Recognition of a Pedobacter GNAT family N-acetyltransferase by a minibinder

Target, a GNAT family N-acetyltransferase from Pedobacter: MAVQIEQIRYELTWRIRRDAMYPDAAYEVVQLKDDPNGLHFGLYAEDQLTAVVSLFDEDGIYQFRKFATIPKAQGKGYGTLLLNHIIDYTRQRTAKKIWCNARLSAIEFYTRFGFTAKGESFTKNDIDFVMMELQLDNKLEG

Starting binder, 75 residues: QPLTEEEARRLFLEKLRDPRFREWFEEQSRRLGPENYERVFERFWQENWSNGGAENIDLMVLEFLDSLERALRRQ

This is the structural model for those sequences.
């Protein structure tokens, strides 16, 4: 299995964001204003960019956004590999926590990684979301 | 107005000479060599040109440069 995960230029995320999340939208719709300041990860399967996620750090609190896999490759465990990668990445950088706005349908998926829901759900474009977070801070033992 | 394949190819090749990309492109193509470069370009082009038209040519260039880098790693 030739799977590689790497940091990539933020522009490389845009086609997958569009194709997986907003297939009829102009590319401007999938671009985030903060993209130039983020950390962007790509999963390559058989040397083809297959899944992406973007990570934004604010004082040791990391948000990930636009976690997407190309449609024909969904259901093959690539999302699990990429999420584990960014969790491990942020742990190694002594992050306090990592979080996202998750669809309610994805709560069980994130819960398996130790995320917990925080706050009330909200609706955007007829889809319900909730903030989900994973505490990573290793608190000084003492 | 959709571009013909020939118009899209011309614009794409012109964009490769943009100062933003030129050094990267020239180094990768030089290291890869002309036969391997032509093979990578033609495969990339046939698979992608209708998706990339003029809508976001910069993105196509970046995707192509990424493909060249992948090919170099296989050498």
């Amino acid at each position: 299995m030739a799977v590689q995960i790497e940091q990539i230029r933020y522009e490389l995320t845009w086609r997958i964001r569009r194709d997986a999340m907003y297939p009829d939208a102009a590319y401007e719709v999938v671009q985030l204003k903060d993209d130039p300041n983020g950390l962007h990860f790509g999963l390559y399967a058989e040397d083809q960019l297959t899944a992406v996620v973007s990570l934004f750090d604010e004082d040791g609190i990391y948000q990930f956004r636009k976690f997407a896999t190309i449609p024909k490759a969904q259901g093959k465990g690539y999302g699990t590999l990429l999420l584990n990668h960014i969790i491990d990445y942020t742990r190694q950088r002594t992050a306090k926590k990592i979080w996202c706005n998750a669809r309610l349908s994805a709560i069980e998926f994130y819960t398996r990684f130790g995320f917990t829901a925080k706050g009330e759900s909200f609706t955007k474009n007829d889809i319900d979301f909730v903030m989900m977070e994973l505490q990573l801070d290793n608190k000084l033992e003492g | 107005q959709p571009l013909t394949e020939e118009e899209a190819r011309r614009l794409f090749l012109e964009k490769l000479r943009d100062p933003r990309f030129r050094e990267w492109f020239e180094e990768q193509s030089r290291r890869l060599g002309p036969e391997n470069y032509e093979r990578v370009f033609e495969r990339f082009w046939q698979e992608n040109w209708s998706n990339g038209g003029a809508e976001n040519i910069d993105l196509m260039v970046l995707e192509f440069l990424d493909s060249l880098e992948r090919a170099l790693r296989r050498q």

The site combined a helical region of the target (E11, L12, R15, R18, Y27), strand residues (Q4, E6, Y44) and loop residues (R9, D47). The starting binder met it mainly with helix 4. Binder L59 and L62 supplied nonpolar packing, E55 and E63 paired with target arginines, D66 hydrogen-bonded to target Y44, and R70, R73 and R74 paired with target carboxylates. All structures and binding outcomes were predicted by computation, and none was measured.

Each step altered the current lead, initially the starting design. Substitutions always refer to the binder.

1. R20Y and E55W, both in loops, were strongly disfavored by the calculation. Binder R20 had made no lasting contact, whereas E55 had formed a salt bridge with target R18 and rested against Y27. Tryptophan cannot supply that charge, a plausible cause, but the variant could not be placed reliably on the target.

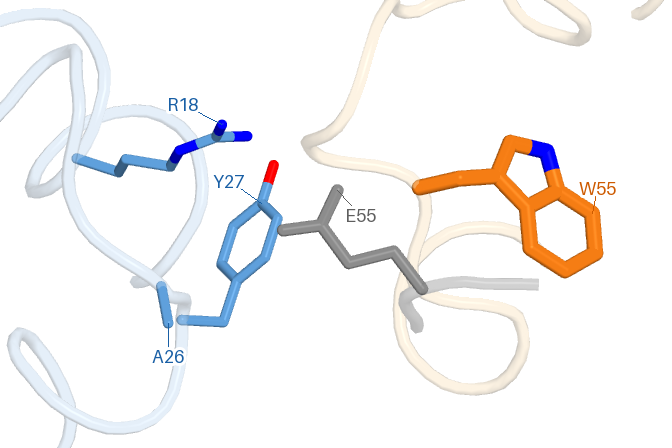
E55W, overlaid on the earlier pose near target R18, A26 and Y27, with the old side chain gray, the new one orange and target residues blue. These views use one predicted model apiece and draw its polar contacts as dashes; the discussion ignores those that don't recur across predictions.

2. With E55L and L62K, the design was predicted to bind far more weakly, and its pose was uncertain. Leucine removed the charge facing target R18, while lysine put a charge where binder L62 had lain against target R9 and E11. Either could have been costly.

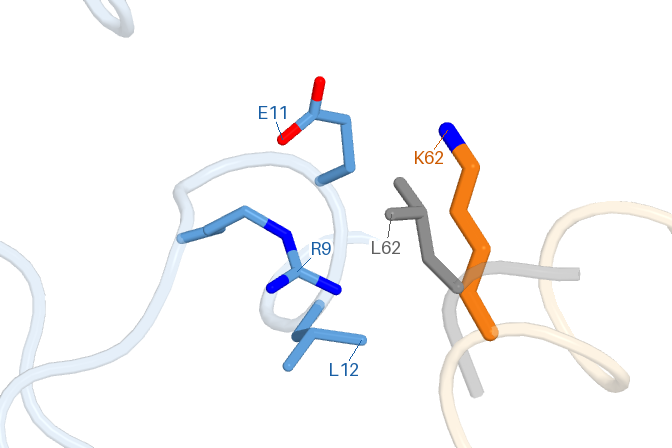
L62K beside target R9, E11 and L12.

3. E55W, R70N and R73N together underperformed in silico, again without a dependable pose. Both binder arginines had paired with target E6, and R70 had also engaged Q4 and Y44. Short, neutral asparagines cannot form salt bridges, so charge pairing was probably lost at target E6 as well as R18.

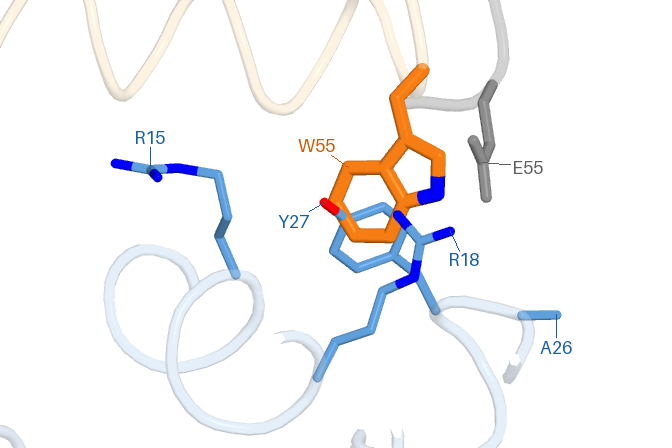
E55W, overlaid on the earlier pose, with target R15, R18, A26 and Y27.

4. S67Q, in helix 4, was predicted to be helpful, and the variant became the current lead. Serine had made no steady contact, but glutamine hydrogen-bonded to target Q48 and the backbone of D47. As the only substitution, it earned the credit, probably because its longer side chain carried an amide within reach of these partners.

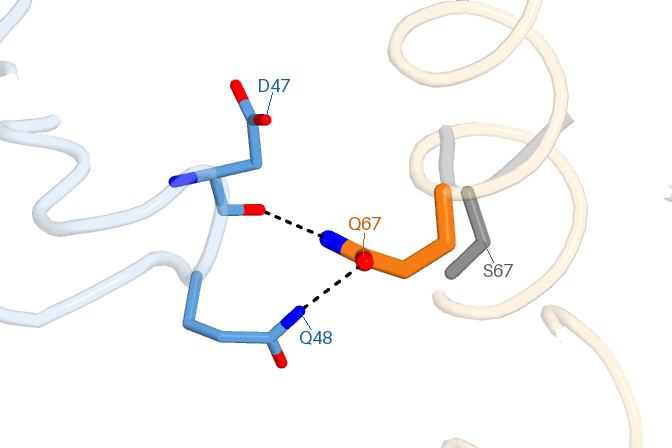
S67Q beside target D47 and Q48.

5. A variant carrying W24F, E47L and L59F was expected to be a weaker binder and was dropped. Binder position 24 lost a marginal contact with target R9, L47 settled against target Q48, and position 59 exchanged target E11 for W14 and R15 while keeping Y27. New hydrogen bonds appeared elsewhere, although binder D66 lost its packing against target Y44. Added contacts thus did not ensure improvement, and the cause remained unclear.

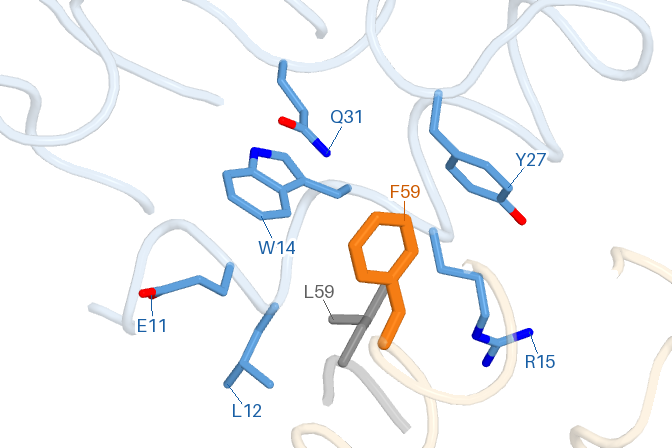
L59F among target E11, L12, W14, R15, Y27 and Q31.

6. The calculation favored S29A with M60F, and both were carried forward. Binder position 29, in helix 2, stayed out of contact, and position 60, in helix 4, only grazed target R15 before and after. The contacts did not explain the gain.

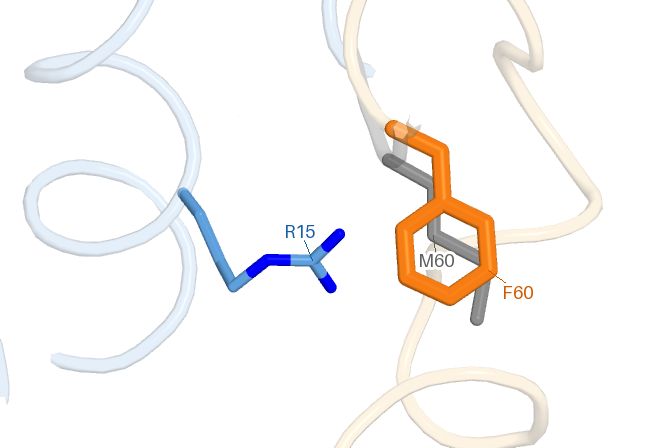
M60F near target R15.

7. R43N, E55M and N56R were predicted to be very harmful in combination. Binder M55 merely brushed target R15 and Y27, where glutamate had paired with R18. Position 56 traded packing against target Y27 for glancing contacts with W14, E28 and Q31, and binder N51 lost its backbone hydrogen bond to target R15. Position 43 had no steady contact either way, so a loosened grip by the binder loop seemed the likeliest explanation.

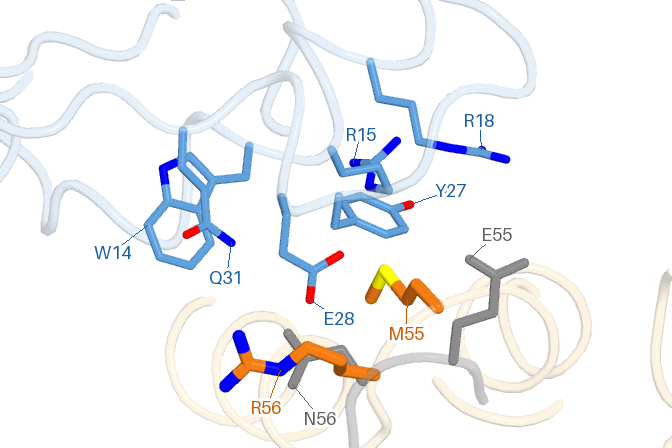
E55M and N56R with target W14, R15, R18, Y27, E28 and Q31.

8. E47R, S50N and D66N gave a design predicted to bind more tightly, which became the current lead. In helix 3, binder E47 had only skimmed target Q48, whereas R47 lay against it and hydrogen-bonded to the backbone of E46. Binder R43 now reached that backbone too and paired with target D47, while W24 packed against target R9. Binder N66 kept the contact with target L12 and the hydrogen bond to Y44, and position 50 remained unengaged. Some contacts lapsed, including the bond from binder Q67 to target Q48. A more positive surface plausibly suited the acidic target loop, although no substitution was tested alone.

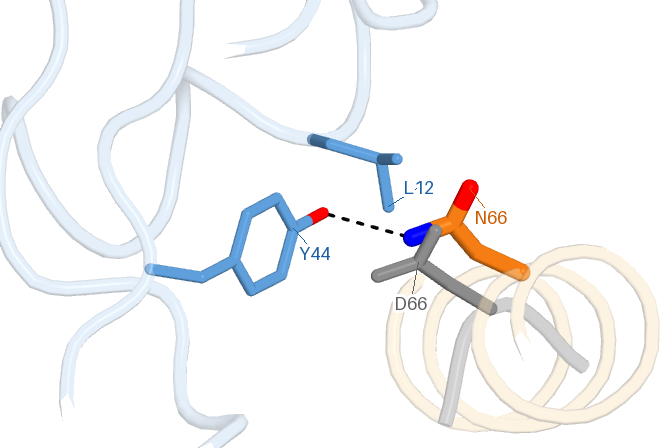
D66N beside target L12 and Y44.

9. R10A, in helix 1, was predicted to be harmless but brought no gain and was not kept. Neither side chain engaged the target.

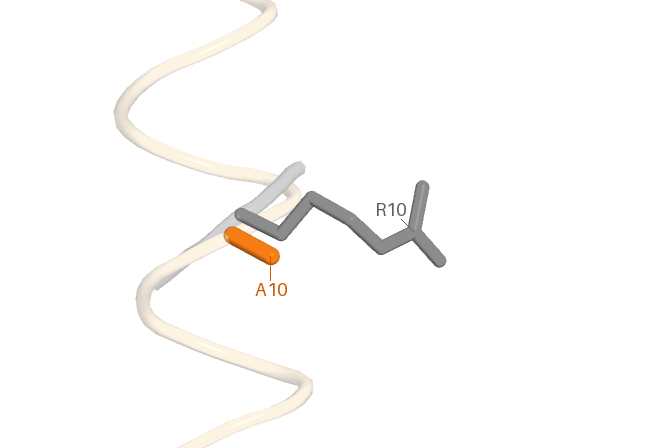
R10A, with no target residue close enough to draw.

10. E23R was neither favored nor disfavored by the calculation, so the current lead stood. This charge reversal in helix 2 lay outside the interface.

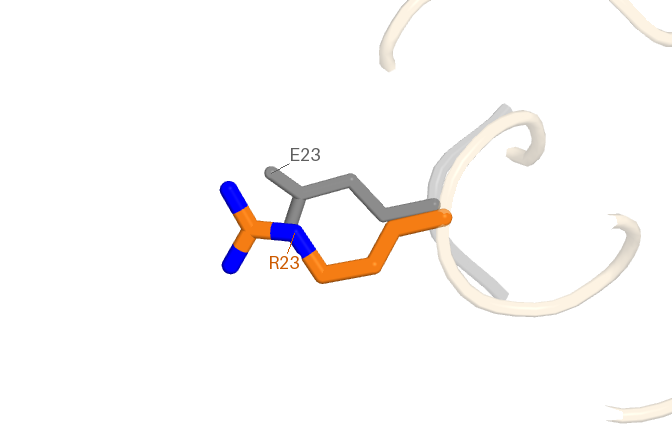
E23R, with no target residue nearby.

11. F12L, L13E and N51K underperformed in silico. Binder position 51 lost its faint contact with target R15, and neighboring G52 lost its backbone hydrogen bond to that arginine, although L62 regained packing against target R9. Positions 12 and 13 had no steady target contact, but changing these nonpolar residues of helix 1 may have disturbed the binder's own fold.

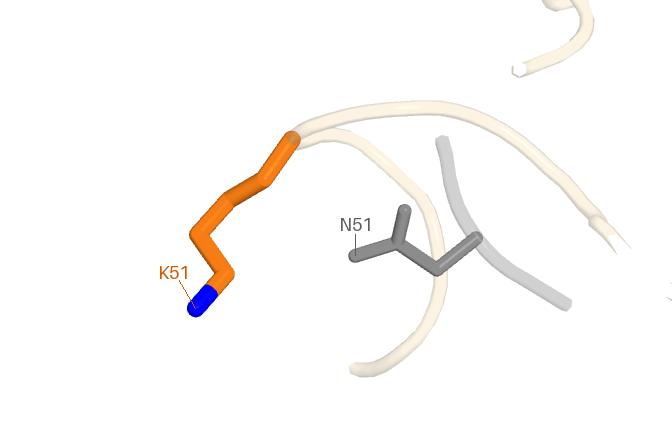
N51K, with the old binder overlaid on the new pose and no target residue in range.

12. A54E left predicted binding about the same and was not adopted. Although adjacent to binder E55, this loop position found no target partner as alanine or glutamate.

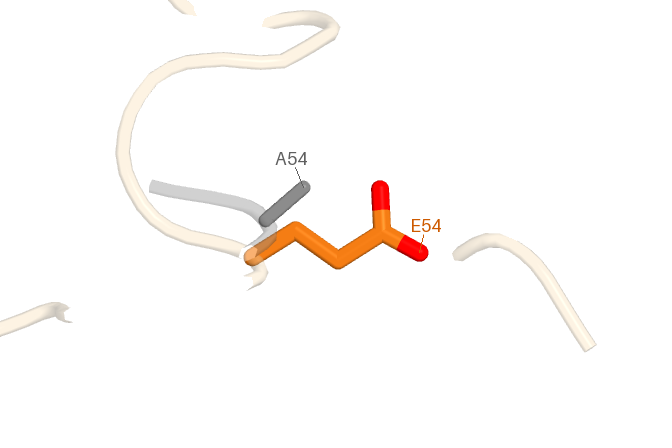
A54E, with no target residue near enough to show.

13. The calculation was indifferent to T4S, and the current lead was retained. Both residues sat away from the target, in a loop near the binder's amino terminus.

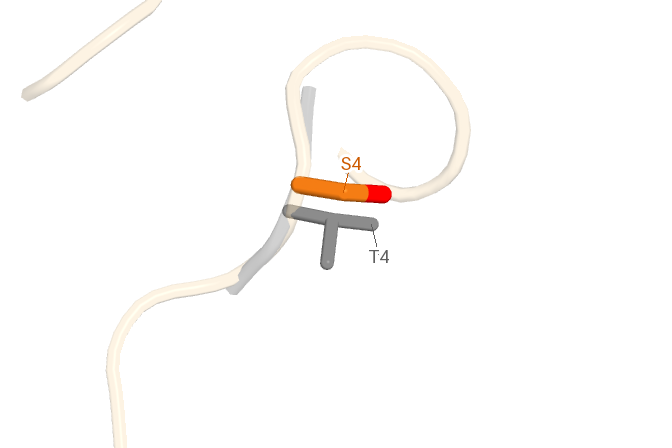
T4S, with no target residue in range.

14. E38Q and V40T were together predicted to be harmless, without displacing the current lead. These helix 3 positions made no lasting target contact before or after.

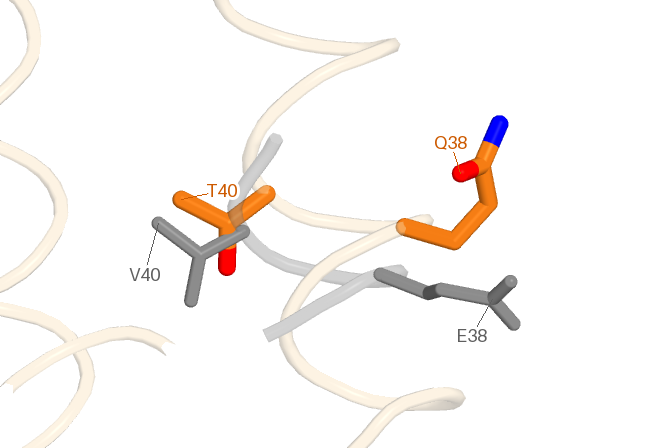
E38Q and V40T, with no target residue nearby.

15. With V40R, E55R and N66D, the design was expected to be a much weaker binder. Binder R55 put a positive charge beside target R18, replacing a salt bridge with probable repulsion. Binder R43 and R47 also lost their polar links to the acidic target loop. Position 40 stayed out of contact and D66 preserved the contacts with target L12 and Y44, making E55R the clearest suspect, though not a proven cause.

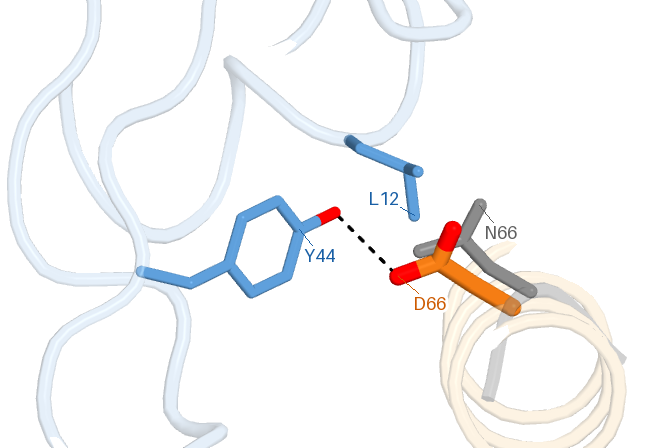
N66D beside target L12 and Y44.

16. Combining R10A and A54E was predicted to be harmless, as each had been alone, and neither was kept. Both positions remained off the interface. Binder N51 recovered a backbone hydrogen bond to target R15 without evident benefit.

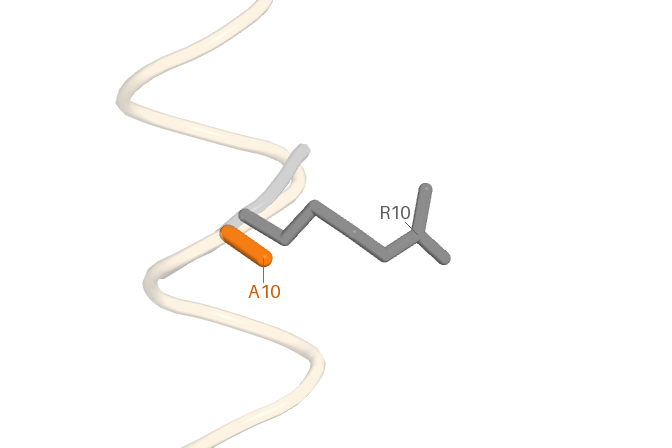
R10A, with no target residue within drawing distance.

17. W24R, G53Y and N66D were heavily disfavored by the calculation. Binder position 24 lost its packing against target R9, which instead formed a salt bridge with binder D66, now parted from target L12 and Y44. Loop position 53 made no steady contact, but hydrogen bonds from binder G52 to target R15 and from binder R47 to target E46 disappeared. Replacing glycine may have strained the loop, and arginine may have been a poor neighbor for R9, but these effects were not separated.

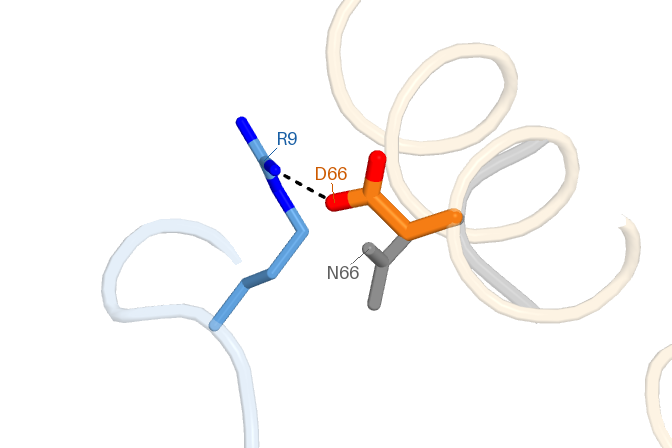
N66D near target R9, with the old binder overlaid on the new pose.

The best design was the lead from step 8, carrying S29A, E47R, S50N, M60F, D66N and S67Q. It far outperformed the starting design in silico, and its interface was modelled with confidence.

Final binder: QPLTEEEARRLFLEKLRDPRFREWFEEQARRLGPENYERVFERFWQRNWNNGGAENIDLFVLEFLNQLERALRRQ

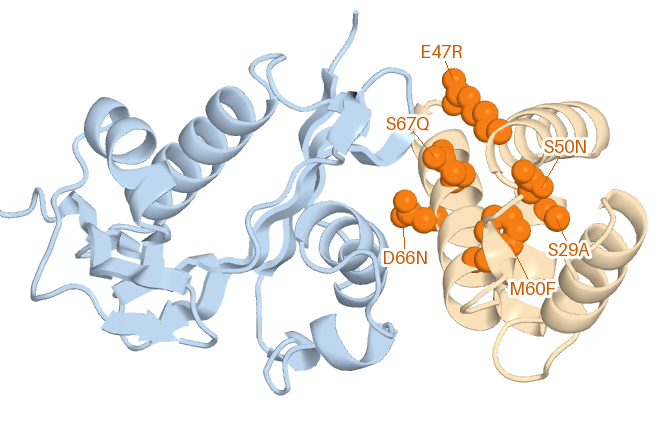
The final complex, with the target pale blue, the binder pale orange and side chains that differ from the start as orange spheres.

The predictions favored a binder that matched the target's charges region by region. Toward target R18 and R15, this meant carboxylates at binder positions 55 and 63, with the G52 backbone also bonding to R15. Toward target E6 and the E46–D47 loop, it meant arginines at 43, 47, 70, 73 and 74. Packing came from binder W24 against target R9, from leucines at 59 and 62 around target E11, and from N56 and L59 against target Y27. Binder position 66 supplied a short hydrogen-bonding partner for target Y44, and glutamine at 67, the only gain traced to a single substitution, reached the target D47 backbone.

The predictions argued against replacing binder E55, since aromatic, aliphatic and basic replacements all fared worse, though always alongside other substitutions. With the same caveat, they disfavored replacing W24, enlarging L59, charging position 62, removing R70 and R73, or disturbing the loop's backbone bonds to target R15. The substitutions tried at binder positions 4, 10, 23 and 54, and the pair E38Q and V40T, were tolerated but offered no predicted advantage.